# Nanobody substitutions against an Arthrobacter cyclase

The target was a cyclase from Arthrobacter sp. Soil736.

Target sequence: MFTLQVSYPVRDYAAWKQAFDSDPAGRAASGARSTRVYRDADDENDVAVHLDFDTKDAAAAFLERLRANVWDNPDIMEPLMAAPPTARILEQVASENPVSG

Starting nanobody, numbered sequentially along the chain: DVQLQASGGGSVQAGGSLRLSCVASQNLTRFFLLGWYRQVPGSQRERVALILISIIVLAGSVEGRFTISRDNAKNSIYLQMNNLKPEDSAVYYCRAFQQESYWGQGTQVTVSS

Co-folded model of the target and the binder:
Amino acid sequence: MFTLQVSYPVRDYAAWKQAFDSDPAGRAASGARSTRVYRDADDENDVAVHLDFDTKDAAAAFLERLRANVWDNPDIMEPLMAAPPTARILEQVASENPVSG
Amino acid sequence: DVQLQASGGGSVQAGGSLRLSCVASQNLTRFFLLGWYRQVPGSQRERVALILISIIVLAGSVEGRFTISRDNAKNSIYLQMNNLKPEDSAVYYCRAFQQESYWGQGTQVTVSS
Repeated sequence: MFTLQVSYPVRDYAAWKQAFDSDPAGRAASGARSTRVYRDADDENDVAVHLDFDTKDAAAAFLERLRANVWDNPDIMEPLMAAPPTARILEQVASENPVSG
Repeated sequence: DVQLQASGGGSVQAGGSLRLSCVASQNLTRFFLLGWYRQVPGSQRERVALILISIIVLAGSVEGRFTISRDNAKNSIYLQMNNLKPEDSAVYYCRAFQQESYWGQGTQVTVSS
């Protein structure tokens, strides 16, 4: 399993979240198995998004589409971002599940 | 397929007003970004006014003079242009974006001194 991790330094979380939910990059059709949205516990404008994919190629293809259709469009990014987003693709090599209680 | 039909351009003296309209062939609520751009000969198309979901963004040169709005029942986007200046003369294009861009054919605005 591969995870695309994205860091979004946003100007305003509520505005960013509305734009994210409209799915301008086509996340729903990307093949992502799950999407998780986080924000820093002390700075709600320090946002992270994690998307899980079955393959590295699927994660990379979505990242390229995200760059081409959204991140490379200043009309979208300038009003939403305080700084450029960053991304990396991680391979899961181990996992551990605590006993539920 | 999405089609956009722009209208409302014309000639006006400086200080005047015009209202541009853009009618879409589909419901506007499907689009992430709606807006107006303009282009003078020899320059790239530049942003004028956008509706990005709930955010309105205006170019600095038109703040206080131009207003963008939408009427979802009429599938229409509007640009109200007040206190027009000669530097506002351009072809104005409407745009709708969701994963790809759709552009209107343009409407000419000419402001004389």

All structures were predicted, and each outcome came from comparing modelled interfaces rather than from measurement.

## Round 1

Binder phenylalanine 32 to tryptophan and leucine 52 to proline were together predicted to destabilize the complex severely. Phe32 had packed on the target's Ala19, Pro24 and Ile76, and Leu52 on its Ile76, Pro79 and Leu80. The variant could not be placed reliably, perhaps because the larger ring crowded this nonpolar patch or proline distorted CDR2. The starting design remained the current lead.

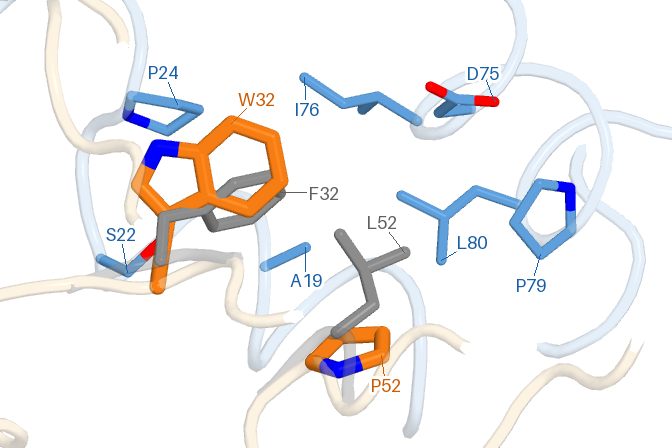
Phenylalanine 32 to tryptophan and leucine 52 to proline overlaid on the earlier pose, with old side chains gray, new ones orange and target residues, including Pro24, Ile76 and Pro79, blue. These views use one predicted model apiece and draw its polar contacts as dashes; the description keeps to bonds found in a majority of the models.

## Round 2

Changing serine 54 to threonine in CDR2 left predicted binding unchanged. Both side chains carry a hydroxyl, and both hydrogen-bonded to target Gln18. The extra methyl group seemed to add nothing and was not kept.

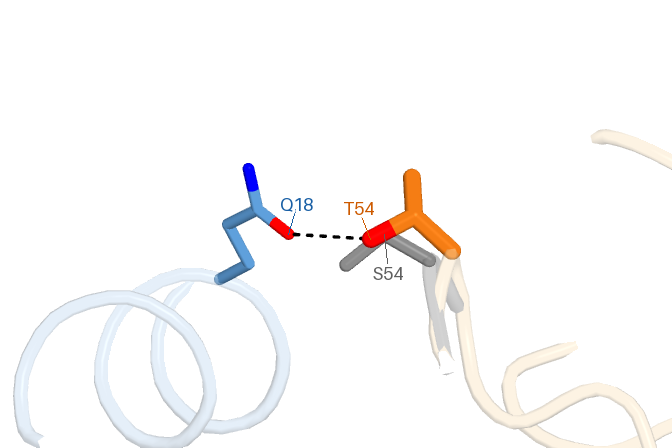
Serine 54 to threonine beside target Gln18.

## Round 3

With leucine 50 to lysine and valine 57 to isoleucine in CDR2, predicted affinity fell sharply, and both were dropped. Leu50 had rested against target Asp75, and Val57 against target Pro79. Lysine might have been expected to pair with the aspartate, but binder Arg47 and Arg95 already did, so a third positive charge may have been unwelcome. No dependable pose emerged to check this.

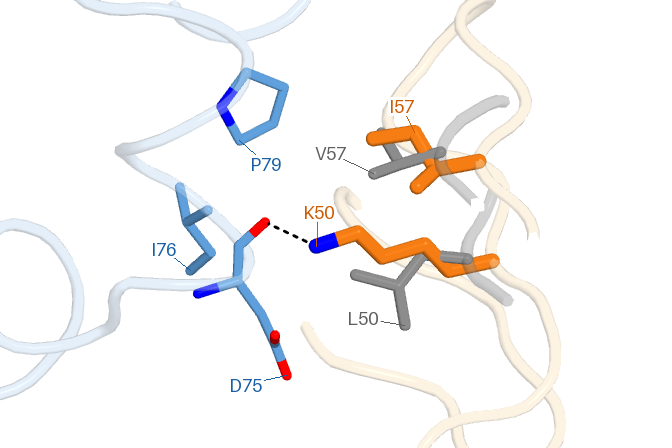
Leucine 50 to lysine and valine 57 to isoleucine near target Asp75, Ile76 and Pro79.

## Round 4

Binder leucine 33 to tyrosine, serine 54 to leucine and isoleucine 55 to arginine were computed to be strongly unfavorable. Leu33 had grazed target Asp75 and Ile76, while Ile55 lay against target Ala15. The discarded set added bulk, removed the hydroxyl facing target Gln18 and put charge at a nonpolar contact. Its binding mode was uncertain.

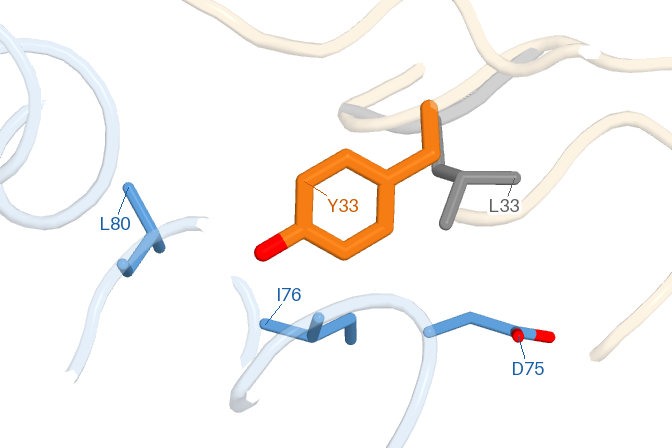
Leucine 33 to tyrosine on the earlier pose, with target Asp75, Ile76 and Leu80.

## Round 5

After binder leucine 33 to proline, serine 54 to histidine and valine 57 to leucine, predicted binding was reduced, and the current lead stood. Proline could have disturbed the CDR1 backbone near target Asp75, but the residues facing target Gln18 and Pro79 changed too. Without a trustworthy pose, the cause stayed open.

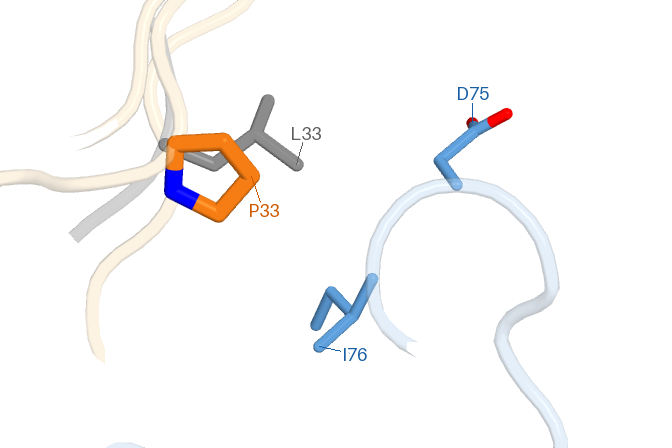
Leucine 33 to proline near target Asp75 and Ile76.

## Round 6

Leucine 50 to asparagine, isoleucine 53 to aspartate and serine 54 to alanine, all in CDR2, were computed to be neutral. Asn50 only brushed target Asp75, Asp53 kept target Gln18 but lost Ser22, and Ala54 gave up the hydrogen bond to Gln18. Binder Leu52 also left target Leu80. These contacts therefore looked dispensable, though the set was not adopted.

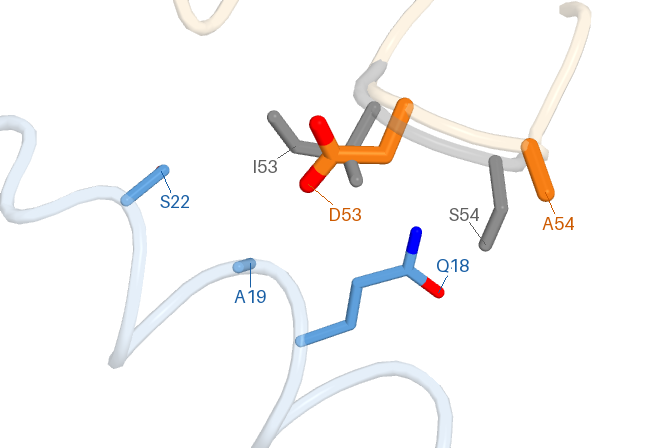
Isoleucine 53 to aspartate and serine 54 to alanine, with target Gln18, Ala19 and Ser22.

## Round 7

Glutamine 98 to asparagine in CDR3 left predicted affinity about level and was set aside. The shorter amide still hydrogen-bonded to the backbone of target Ser22 but no longer to that of Asp23. Binder Gln99 picked up backbone bonds to target Asp23 and Pro24, which may have compensated.

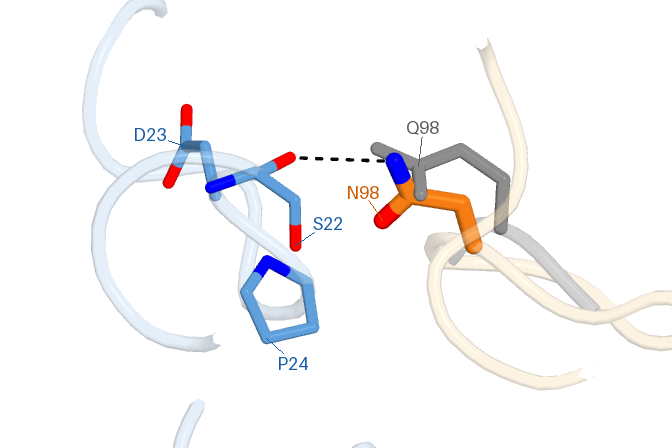
Glutamine 98 to asparagine beside target Ser22, Asp23 and Pro24.

## Round 8

Binder phenylalanine 32 to tyrosine, isoleucine 53 to proline and phenylalanine 97 to tyrosine were predicted to destabilize the complex and were not retained. Both phenylalanines had touched target Ile76, where added hydroxyls could be costly to bury. Proline may also have strained CDR2 beside target Gln18 and Ser22. The variant's placement was too doubtful to tell.

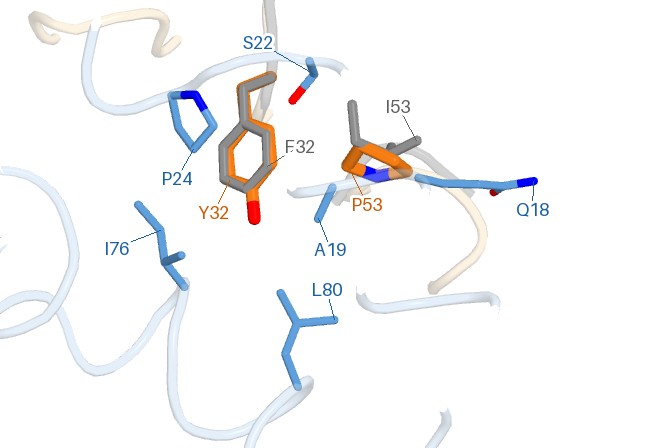
Phenylalanine 32 to tyrosine and isoleucine 53 to proline near target Gln18, Ser22, Pro24 and Ile76.

## Round 9

Binder leucine 33 to histidine with leucine 52 to serine greatly reduced predicted binding, so neither was kept. No convincing pose was found. Both put polar groups near target Ile76, and serine was probably too small to cover that residue, Pro79 and Leu80 as leucine had.

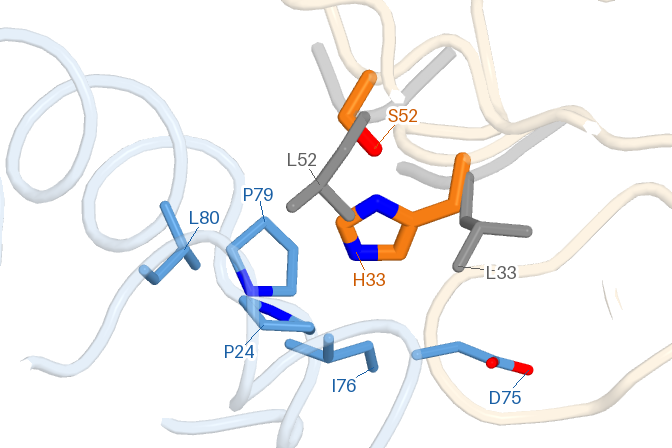
Leucine 33 to histidine and leucine 52 to serine on the earlier pose, with target Asp75, Ile76, Pro79 and Leu80.

## Round 10

For binder serine 54 to aspartate, predicted affinity held steady, and serine stayed. The hydrogen bond to target Gln18 faded to a glancing contact, while binder Gln99 gained one to the backbone of target Asp23. As in round 6, the bond to Gln18 appeared to matter little.

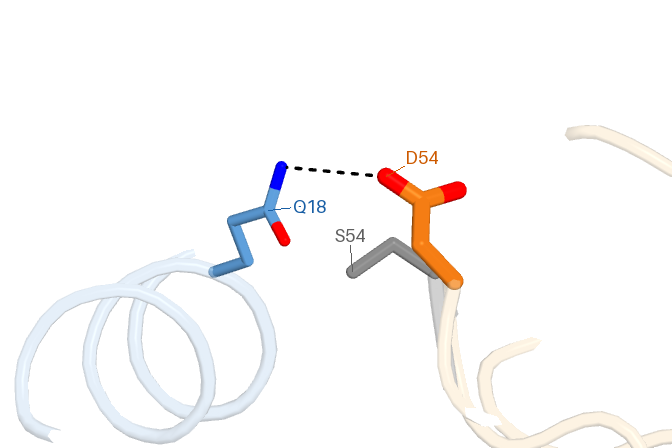
Serine 54 to aspartate beside target Gln18.

## Round 11

Binder phenylalanine 32 to valine and serine 54 to glycine were computed to be neutral and were not carried forward. Val32 kept target Ala19 and Pro24 and traded Ile76 for Ser22, while Gly54 hardly reached target Gln18. Binder Phe97 and Gln99 gained contacts with target Asn69. Position 32 evidently did not need an aromatic ring.

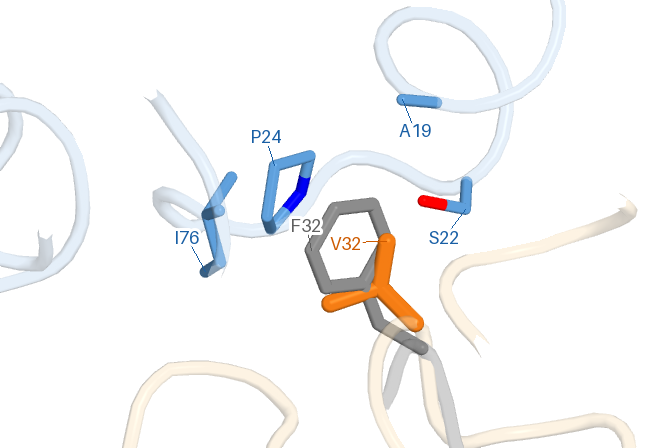
Phenylalanine 32 to valine among target Ala19, Ser22, Pro24 and Ile76.

## Round 12

Isoleucine 53 to tryptophan in CDR2 was predicted to stabilize the complex, and the variant became the current lead. Isoleucine had touched target Gln18 and Ser22. The indole spread across target Ala19, Ser22, Pro24 and Ile76, and the new residue also hydrogen-bonded to Ser22.

Elsewhere, binder Phe97 gained target Asn73, binder Phe32 lost target Ala19, and binder Gln98 lost its bond to target Asp23. The broader nonpolar coverage plausibly outweighed those losses.

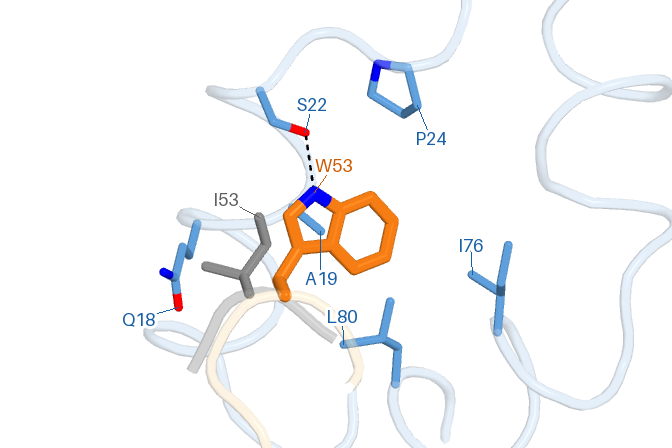
Isoleucine 53 to tryptophan among target Gln18, Ala19, Ser22, Pro24 and Ile76.

## Round 13

With binder serine 54 to asparagine and arginine 95 to histidine, predicted affinity fell, and the pair was dropped. Asn54 still touched target Gln18, but the shorter, mostly neutral His95 lost the salt bridge to target Asp75. Binder Trp53 also slipped off target Ile76. Since position 54 had tolerated other changes, the missing bridge was the likelier cause.

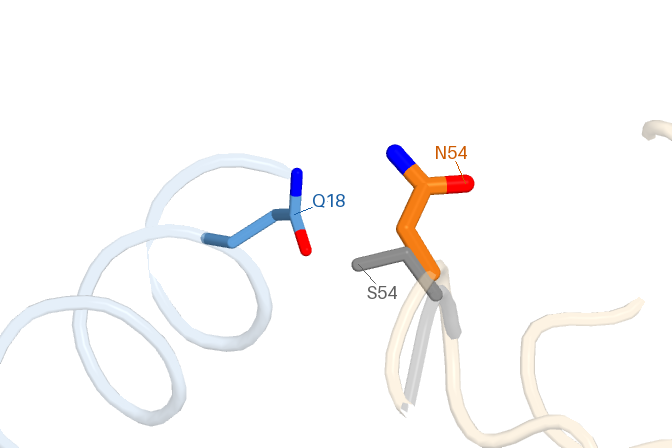
Serine 54 to asparagine beside target Gln18.

## Round 14

Binder leucine 52 to tyrosine was computed to be highly unfavorable, leaving the current lead in place. Leucine had sat against target Ile76 and Pro79, whereas the variant had no reliable placement. This lone substitution suggested that the site could not accommodate a long ring with a polar tip.

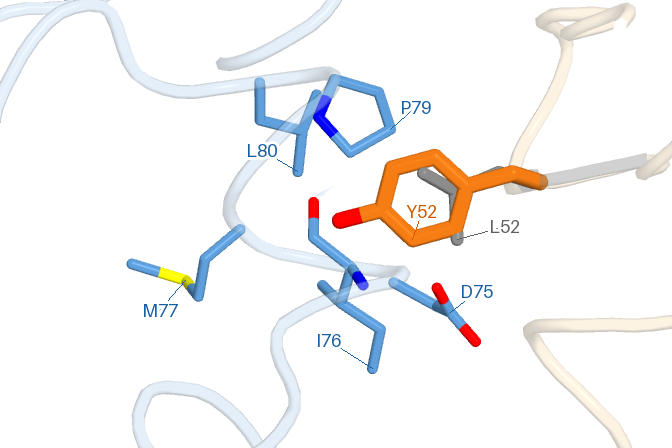
Leucine 52 to tyrosine on the earlier pose, with target Ile76, Pro79 and Leu80.

## Round 15

Binder leucine 52 to valine, serine 54 to glutamine and arginine 95 to threonine sharply reduced predicted binding and were discarded. Val52 held target Pro79 but not Ile76, and Gln54 packed on target Gln18 without a hydrogen bond. Thr95 made no lasting contact, and binder Tyr37 stopped packing on target Asp75. A weakened hold on that aspartate was again a plausible cause.

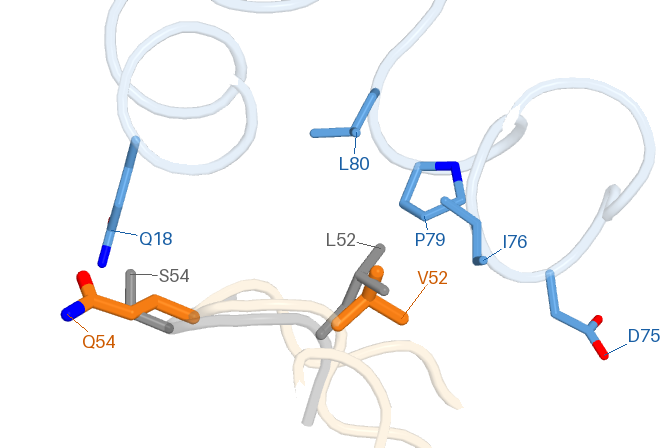
Leucine 52 to valine and serine 54 to glutamine, with target Gln18, Ile76 and Pro79.

## Round 16

Leucine 52 to arginine and tryptophan 53 to phenylalanine in CDR2 were predicted to destabilize the complex greatly, and neither was adopted. Arginine brought length and charge to the position facing target Ile76 and Pro79, while phenylalanine had no side-chain donor for target Ser22. Either could have hurt, and the pose was unresolved.

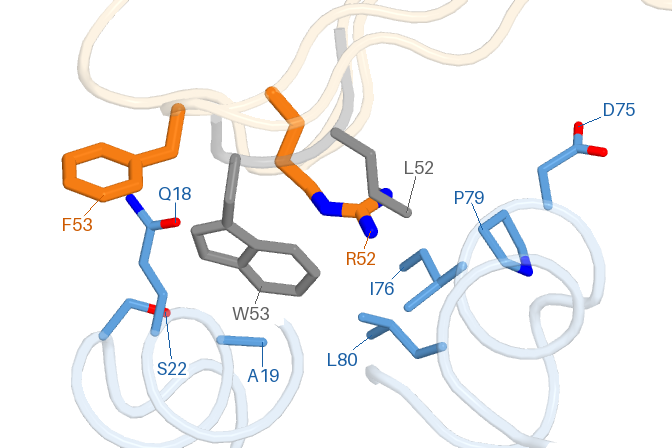
Leucine 52 to arginine and tryptophan 53 to phenylalanine on the earlier pose, with target Ala19, Ser22, Ile76 and Pro79.

## Round 17

With binder leucine 52 to valine and glutamine 98 to asparagine, predicted affinity rose markedly, and both entered the current lead. Val52 touched target Ile76 and Pro79 as leucine had, and position 98 had no steady contact before or after. Binder Leu33 replaced Phe32 against target Ile76, binder Ile55 reached target Pro79, and binder Trp53 stopped packing on target Ser22.

The smaller valine may have let its neighbors settle against the helix, although these modest shifts did not fully explain so large a gain, and neither substitution was tested alone in this background. The result also suggested that valine itself had not been the problem in round 15.

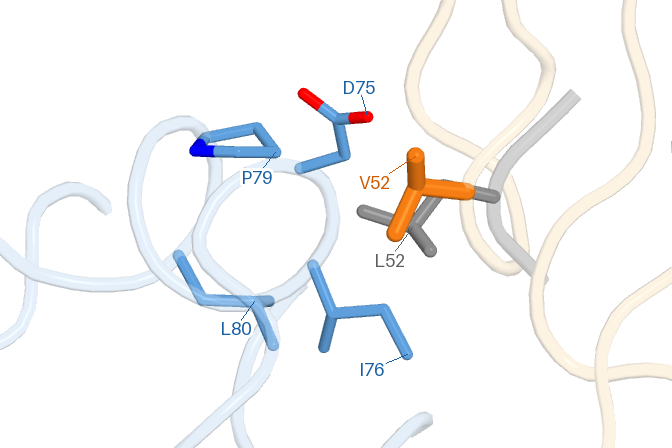
Leucine 52 to valine beside target Asp75, Ile76, Pro79 and Leu80.

## Round 18

Binder phenylalanine 32 to methionine, tryptophan 53 to valine and glutamate 100 to glycine improved predicted binding, and all three joined the current lead. Flexible Met32 kept target Pro24 and added Ile76, which binder positions 33, 52 and 53 had now left. Val53 sat on target Ala15, Gln18 and Ala19, and binder Val52 gained target Leu80.

Position 100 had no steady target contact in either form, but neighboring Asn98 and Gln99 gained hydrogen bonds to the backbone of target Ser22 and Asp23, perhaps because CDR3 could adjust more freely. Binder Ser54 lost its bond to target Gln18. No single substitution could be credited.

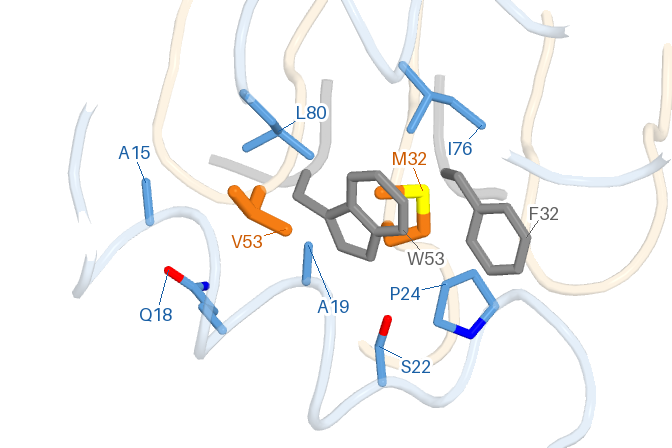
Tryptophan 53 to valine and phenylalanine 32 to methionine among target Ala15, Gln18, Ala19, Pro24 and Ile76.

## The final design and what the predictions favored

The round 18 design was the best overall, with predicted binding far better than at the start. It differed from the starting nanobody by Met32, Val52, Val53, Asn98 and Gly100.

Final sequence: DVQLQASGGGSVQAGGSLRLSCVASQNLTRFMLLGWYRQVPGSQRERVALIVVSIIVLAGSVEGRFTISRDNAKNSIYLQMNNLKPEDSAVYYCRAFNQGSYWGQGTQVTVSS

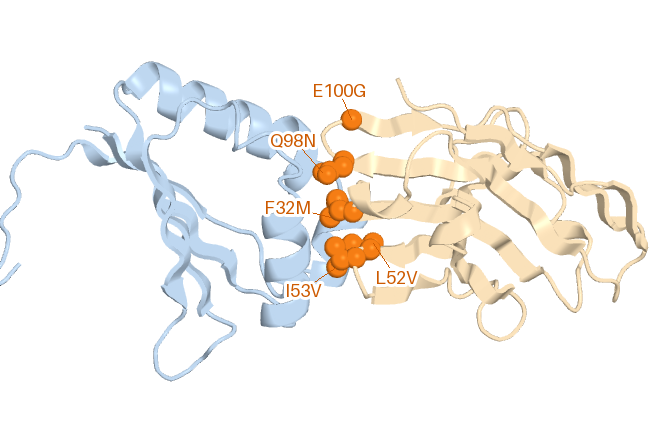
The whole final complex, with the target pale blue, the binder pale orange and side chains that differ from the start as orange spheres.

The predictions favored a polar anchor around target Asp75, with salt bridges from binder Arg95 and framework Arg47 and a hydrogen bond from framework Tyr37. Arg47 also paired with target Glu78, though neither framework residue was varied. Beside this anchor, the target's Ile76, Pro79 and Leu80 suited nonpolar partners: a compact aliphatic residue at binder position 52, supported by Met32, Ile55, Val57 and Phe97.

Binder positions 32 and 53 accepted nonpolar side chains of quite different sizes and were best considered together, since they could cover the same surface. Asn98 and Gln99 in CDR3 supplied hydrogen bonds to the target backbone from Ser22 to Pro24, while binder position 54 tolerated several small residues.

The predictions argued most directly against tyrosine at position 52. Combinations that put proline, serine or arginine there also fared poorly, as did those that replaced Arg95 or Leu33, introduced proline into CDR1 or CDR2, or added positive charge to CDR2.